Fitting a minibinder to a DUF424 protein

A surface that mixes greasy and charged side chains poses an awkward chemical problem. Covering hydrocarbon is usually favorable, but covering the charge next door strips away water, a cost that new interactions must repay. This site on a DUF424 domain-containing protein from Candidatus Woesearchaeota was such a surface, with leucines, isoleucines and valines on its strands among lysines, histidines and glutamate.

The target sequence was: MSFVVTRKDLPEGSILVITDKEVLGKVFVEGKKQLDLSKPFYHGEEKTIEKIKEEIKSTYILHLSGENSVSLGVELGLVDNNRIIWIQNVPHAEVVLEKWS

The starting 89-residue minibinder was: MLEELKKLEEKAKNSSQDERIDILDELADILNEYKLSDDEAEFIEIMIDAGMIYRDEDGRLKPNEFNVFARSALENLMAYIRLLVRIVQ

Every structure and binding effect here was a computed estimate, and nothing was measured. Each mutant was made from the best design so far and compared with it, and only improvements were carried forward.

The predicted change in binding for N67S was essentially nil. Asparagine and serine alike only grazed the target's Gln34 from this binder loop position.

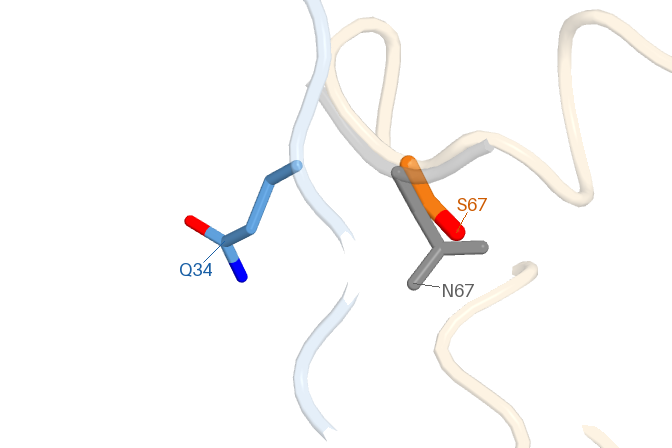
N67S beside target Gln34, with the old side chain gray, the new one orange and target residues blue. The close-ups each come from a single predicted structure, whose polar contacts are dashed; the text goes by what most predictions agree on, which may be fewer bonds.

Bearing R82D in helix 4, the binder was predicted to bind about as strongly as before. Arginine had brushed the target's Tyr60 and Trp100, whereas aspartate hydrogen-bonded to Tyr60, with no evident net benefit.

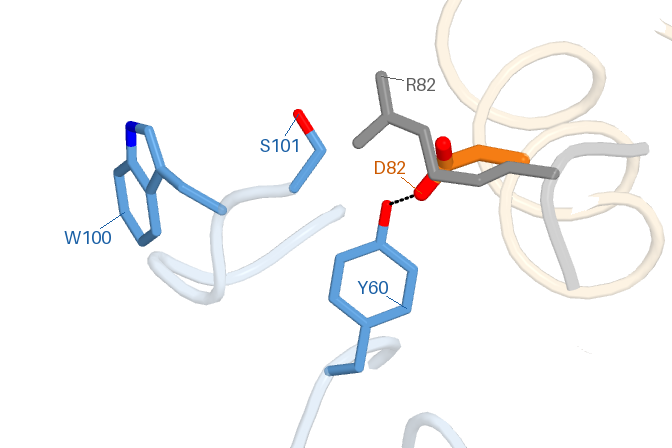
R82D near target Tyr60 and Trp100.

The N76V edit in helix 4 greatly enhanced predicted affinity and was kept. Valine gave up asparagine's hydrogen bond to the backbone of target Glu94 but still rested against that residue. The binder's Tyr80 switched its hydrogen bond from target Glu94 to His63, and binder Leu83 reached target Ile15. A compact, branched hydrocarbon may have seated the helix better on the strands.

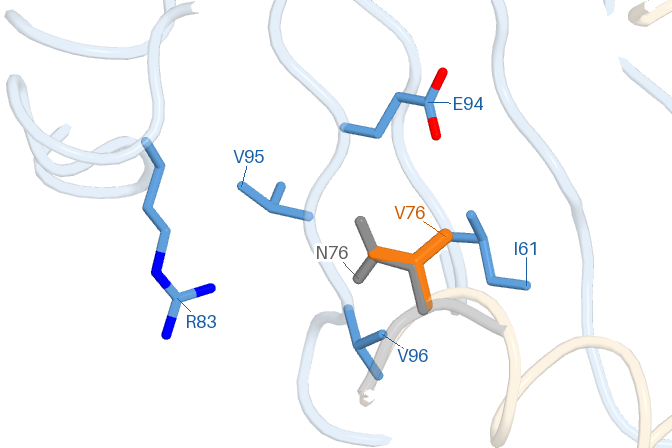
N76V among target Ile61, Glu94 and Val96.

Tried again on this new background, N67S came out far behind the best design so far in predicted binding. Its light touch on target Gln34 persisted, but the binder shifted, drawing Glu42 and Ile46 onto target Leu10 and lifting its own Ala79 off target Tyr60, Ile61 and Val96. The local contacts did not explain the shift.

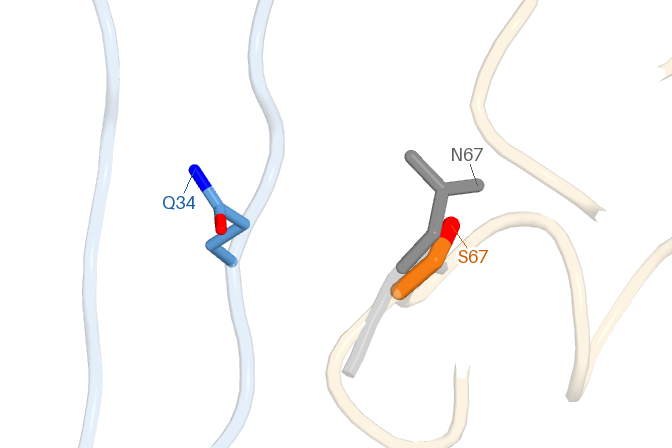
N67S beside target Gln34.

Predicted binding by the E75Y and L83E mutant trailed far behind. In helix 4, Tyr75 replaced a salt bridge to target Arg83 with packing and added a hydrogen bond to the backbone of target Val96. Glu83 lost leucine's contact with target Ile15 and put a negative charge beside target Glu12. Either edit could have been responsible.

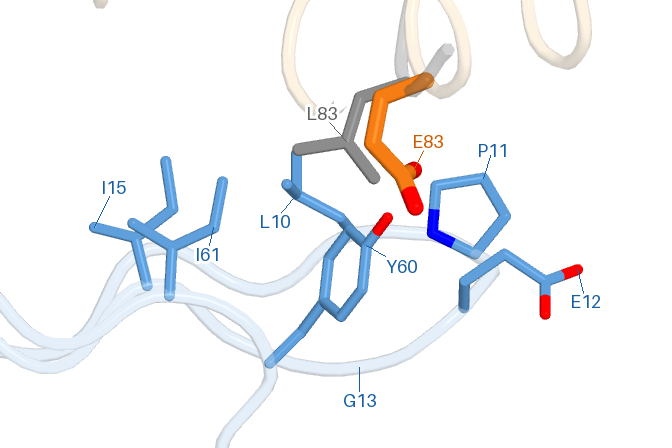
L83E among target Leu10, Glu12, Ile15 and Tyr60.

Once the binder acquired D49E and V76I, the modelled complex was less stable. In helix 3, Glu49 kept target Phe41 but lost Pro40, while the larger Ile76 touched target Val95 as well as Glu94. The extra reach did not make the pair worthwhile.

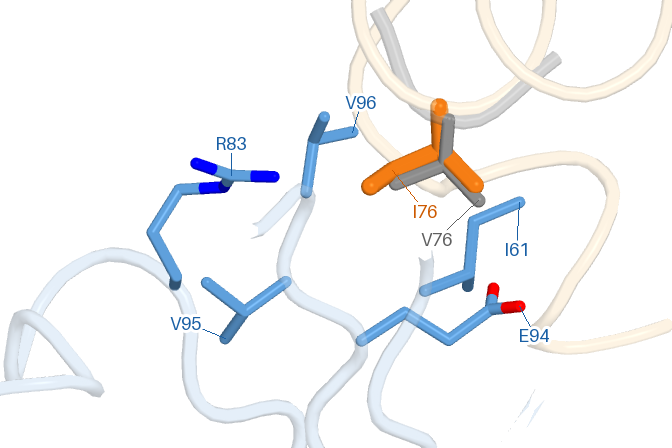
V76I near target Glu94, Val95 and Val96.

For R71F with E75Q, the predicted change in binding was an increase, and both edits were kept. In the loop, Phe71 lay against target Lys33, which arginine had only skimmed. Gln75 gave up the salt bridge to target Arg83, and binder Ile46 gained target Lys8. A ring may suit lysine's hydrocarbon stem better than another positive charge does, though neither edit was tried alone.

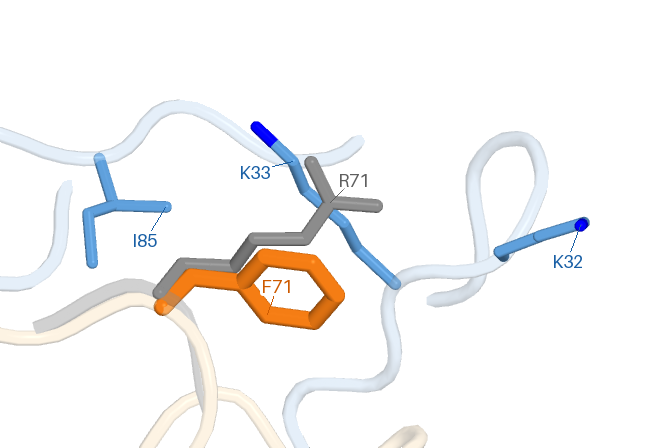
R71F near target Lys32, Lys33 and Ile85.

Bearing V68A in its loop, the binder was expected to bind less strongly. Alanine preserved the backbone hydrogen bond with target Gln34 and the contact with His92, but lost Leu35, Ile85 and Ile87. Valine's methyl groups had probably been filling that greasy patch.

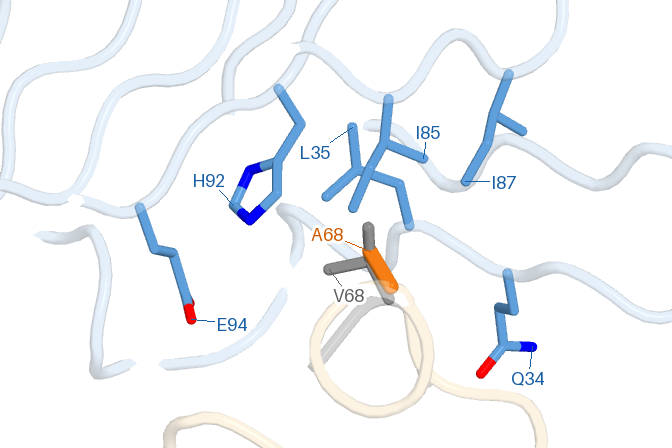
V68A among target Leu35, Ile85, Ile87 and His92.

Together, I46T and N67Q reduced predicted affinity. In helix 3, Thr46 held target Phe41 but lost Lys8, while Gln67 extended only faint contacts beyond target Gln34. The loss of hydrocarbon at position 46 was one plausible cause.

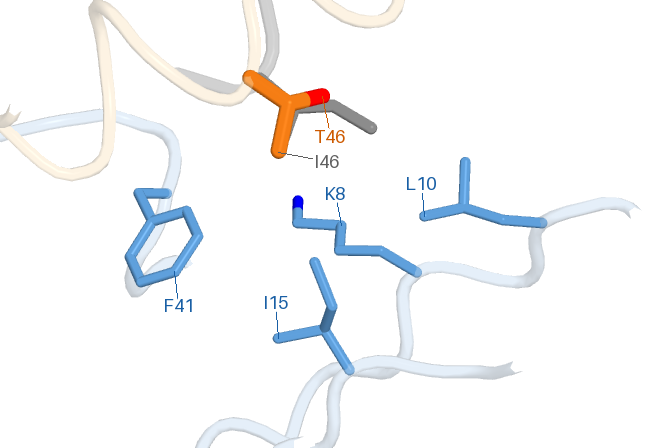
I46T near target Lys8 and Phe41.

When F71D was modelled, it came out behind the best design so far. Aspartate stayed against target Lys33, formed a salt bridge with it and reached Ile85, while binder Tyr80 lost its packing against target His63. The charge pair perhaps failed to repay the cost of shedding water and losing the ring.

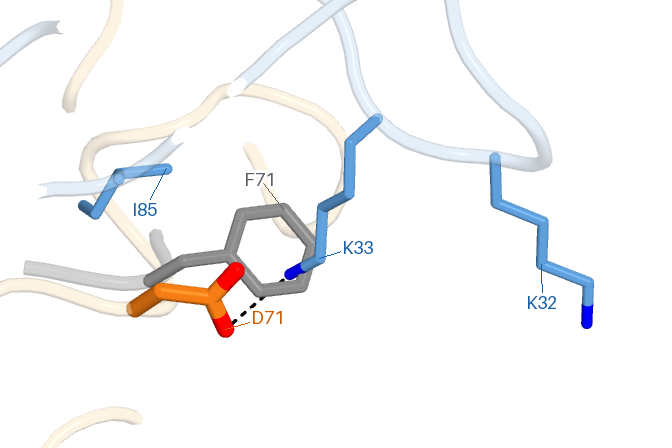
F71D near target Lys33 and Ile85.

Computed binding by the F66Y and F71Y mutant fell far short. Both loop tyrosines retained the phenylalanines' contacts with target Lys32, Lys33 and Gln34. Small losses appeared elsewhere, including binder Val68 against target Ile85, but the contacts did not explain so large a drop.

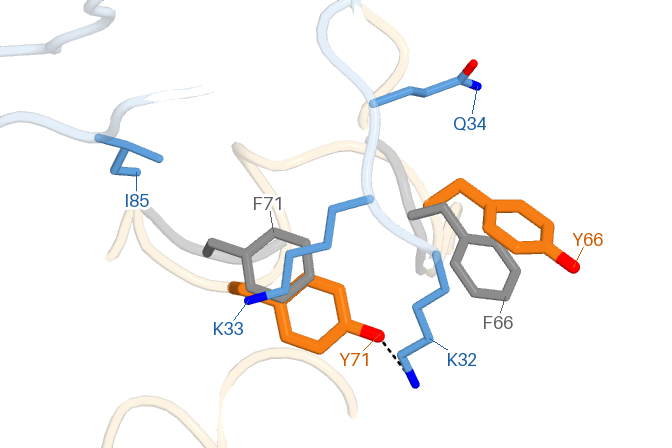
F66Y and F71Y along target Lys32, Lys33 and Gln34.

With I46S and F66W in the binder, the complex was predicted to be less stable. Ser46 kept target Lys8 but let go of Phe41, whereas Trp66 reproduced phenylalanine's contacts with target Lys32 and Gln34. That cast suspicion on the small, polar serine without clearing the tryptophan.

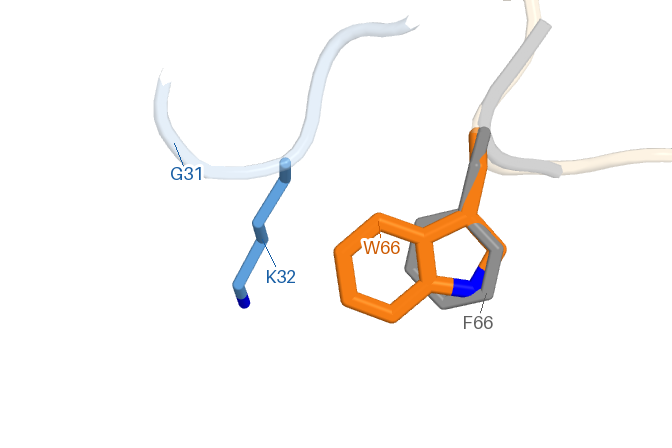
F66W beside target Gly31 and Lys32.

The computed effect of F66K was a decrease in binding. The backbone hydrogen bond with target Gln34 survived, but packing against Lys32 disappeared. Lysine offered no flat face and was probably repelled by the target's like charge.

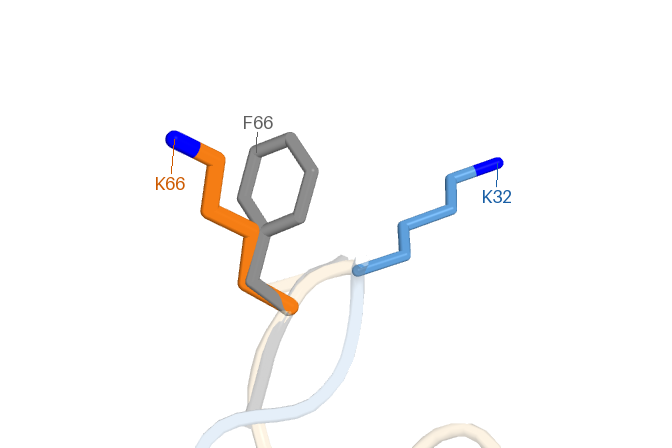
F66K beside target Lys32.

Carrying R82T, the binder was predicted to bind far less strongly and could not be placed reliably on the target. Arginine had only brushed target Tyr60, and aspartate had been tolerated in the starting design, so the contacts offered no explanation.

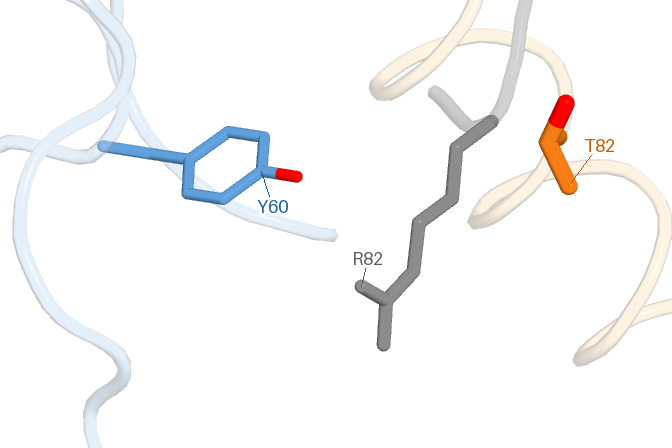
R82T with target Tyr60.

The L83E and R86S edits sharply reduced predicted affinity and left the binding arrangement uncertain. In helix 4, Leu83 had nestled among target Leu10, Glu12, Ile15 and Tyr60, and Arg86 had leaned on Glu12. Adding an acid and removing a base beside that glutamate was probably unfavorable, though their separate costs were unknown.

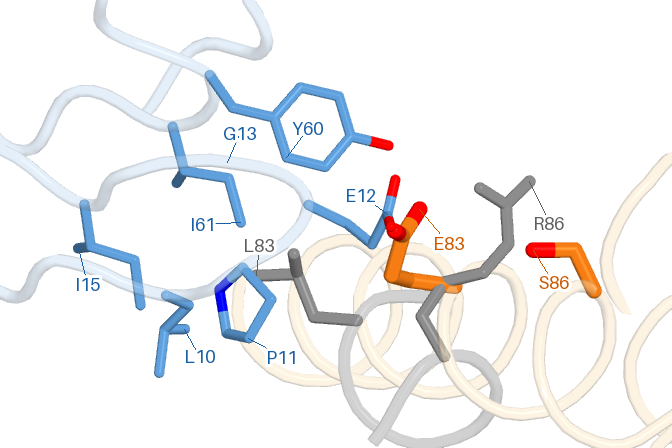
L83E and R86S laid onto the earlier design's pose, near target Leu10, Glu12, Ile15 and Tyr60.

Put to the same computation, V76A came out far behind. Alanine still touched target Glu94, but binder Ser72 lost its hydrogen bond to that residue, and binder Tyr80 bonded to it again, as it had alongside Asn76. Valine's shape, beyond its mere greasiness, seemed to help arrange its neighbors.

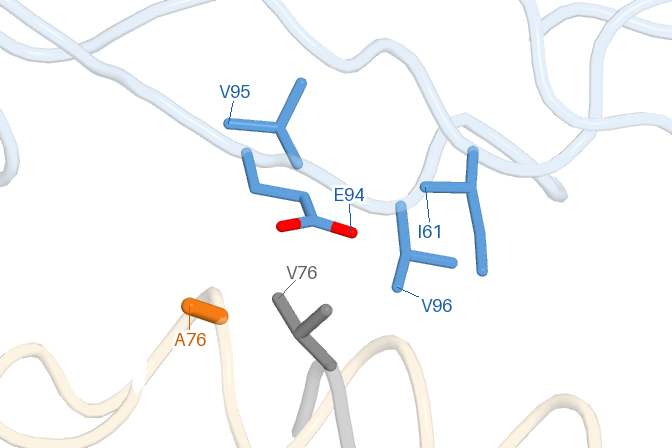
V76A among target Ile61, Glu94 and Val96.

Predicted binding by the F69P mutant trailed that of the best design so far. This loop phenylalanine had only grazed target Glu94, and proline's contacts were also faint, but binder Tyr80 lost its hold on target His63. Proline's rigid backbone may have altered how the binder sat.

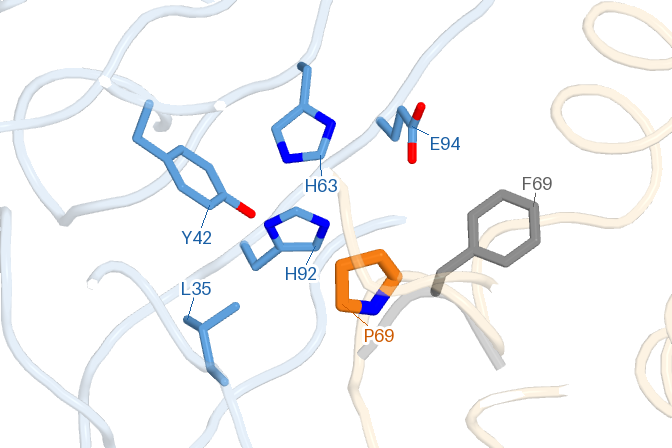
F69P near target Tyr42, His63, His92 and Glu94.

Once the binder took on D49V and Y80L, the modelled complex was far less stable, with no dependable geometry. Asp49 had rested on target Pro40 and Phe41, and Tyr80 on target Ile15, Ile61 and His63. Leucine could not supply tyrosine's hydrogen bond to His63, a plausible cost, although D49V may have contributed.

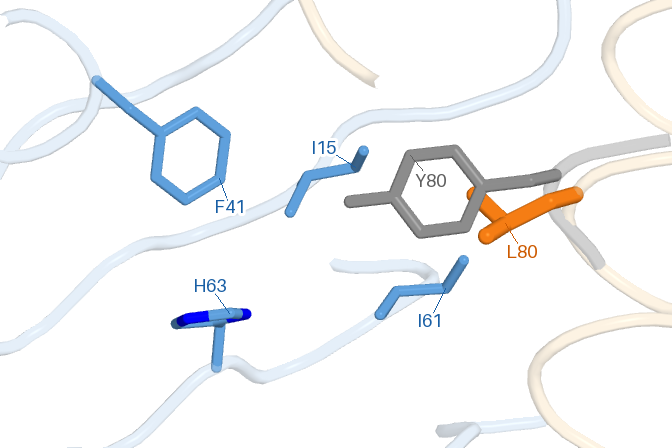
Y80L with target Ile15, Ile61 and His63.

For F69H, the prediction showed no appreciable change in binding. Histidine turned a glancing touch on target Glu94 into close contact and a hydrogen bond, which perhaps only replaced bonds to water.

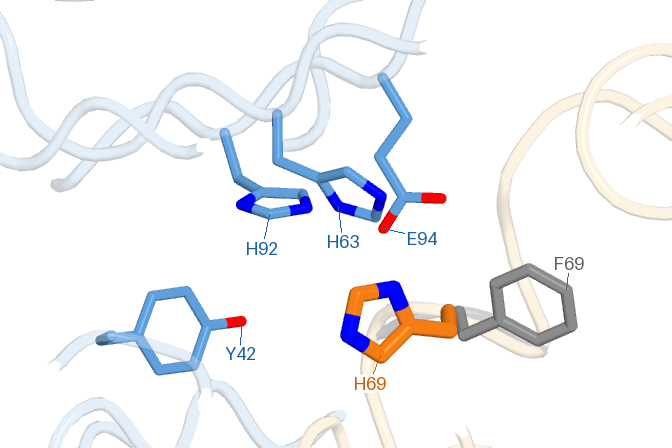
F69H near target His63, His92 and Glu94.

The best design overall carried R71F, E75Q and N76V. Its interface was confidently modelled, and its predicted binding was far better than that of the start.

Its sequence was: MLEELKKLEEKAKNSSQDERIDILDELADILNEYKLSDDEAEFIEIMIDAGMIYRDEDGRLKPNEFNVFAFSALQVLMAYIRLLVRIVQ

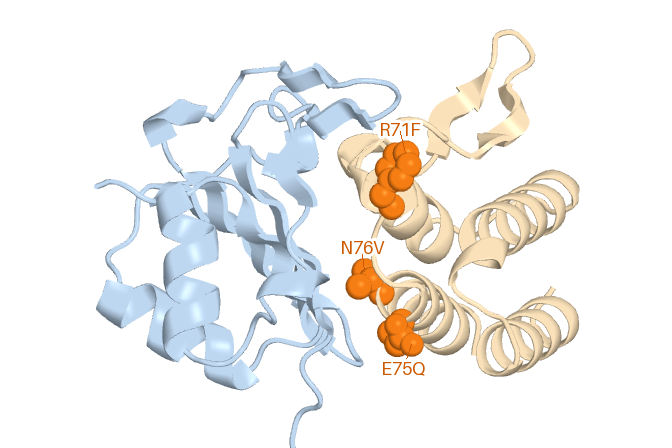
The final complex, with the target pale blue, the binder pale orange and the R71F, E75Q and N76V side chains as orange spheres.

The predictions favored a binder that laid helix 4 across the target's strands, with valine at 76 against target Glu94, Ala79 against target Ile61 and Val96, tyrosine at 80 bonding to target His63, and leucine at 83 reaching target Ile15. In the binder's loop, they favored backbone hydrogen bonds from positions 66 and 68 to target Gln34, valine at 68 in the greasy patch, and phenylalanines at 66 and 71 against the target's lysines. In helix 3, Ile46, Asp49 and Ala50 covered target Phe41. The preferences at 46, 49, 80 and 83 rested on paired edits, and the two alanines were never varied.

The predictions argued against shrinking either valine, putting lysine at 66, aspartate at 71 or proline at 69, and probably against an acid facing target Glu12. Even lightly touching positions carried risk, as Ser67 and Thr82 showed. At this site, well-fitted nonpolar side chains generally fared better than an added hydrogen bond or salt bridge.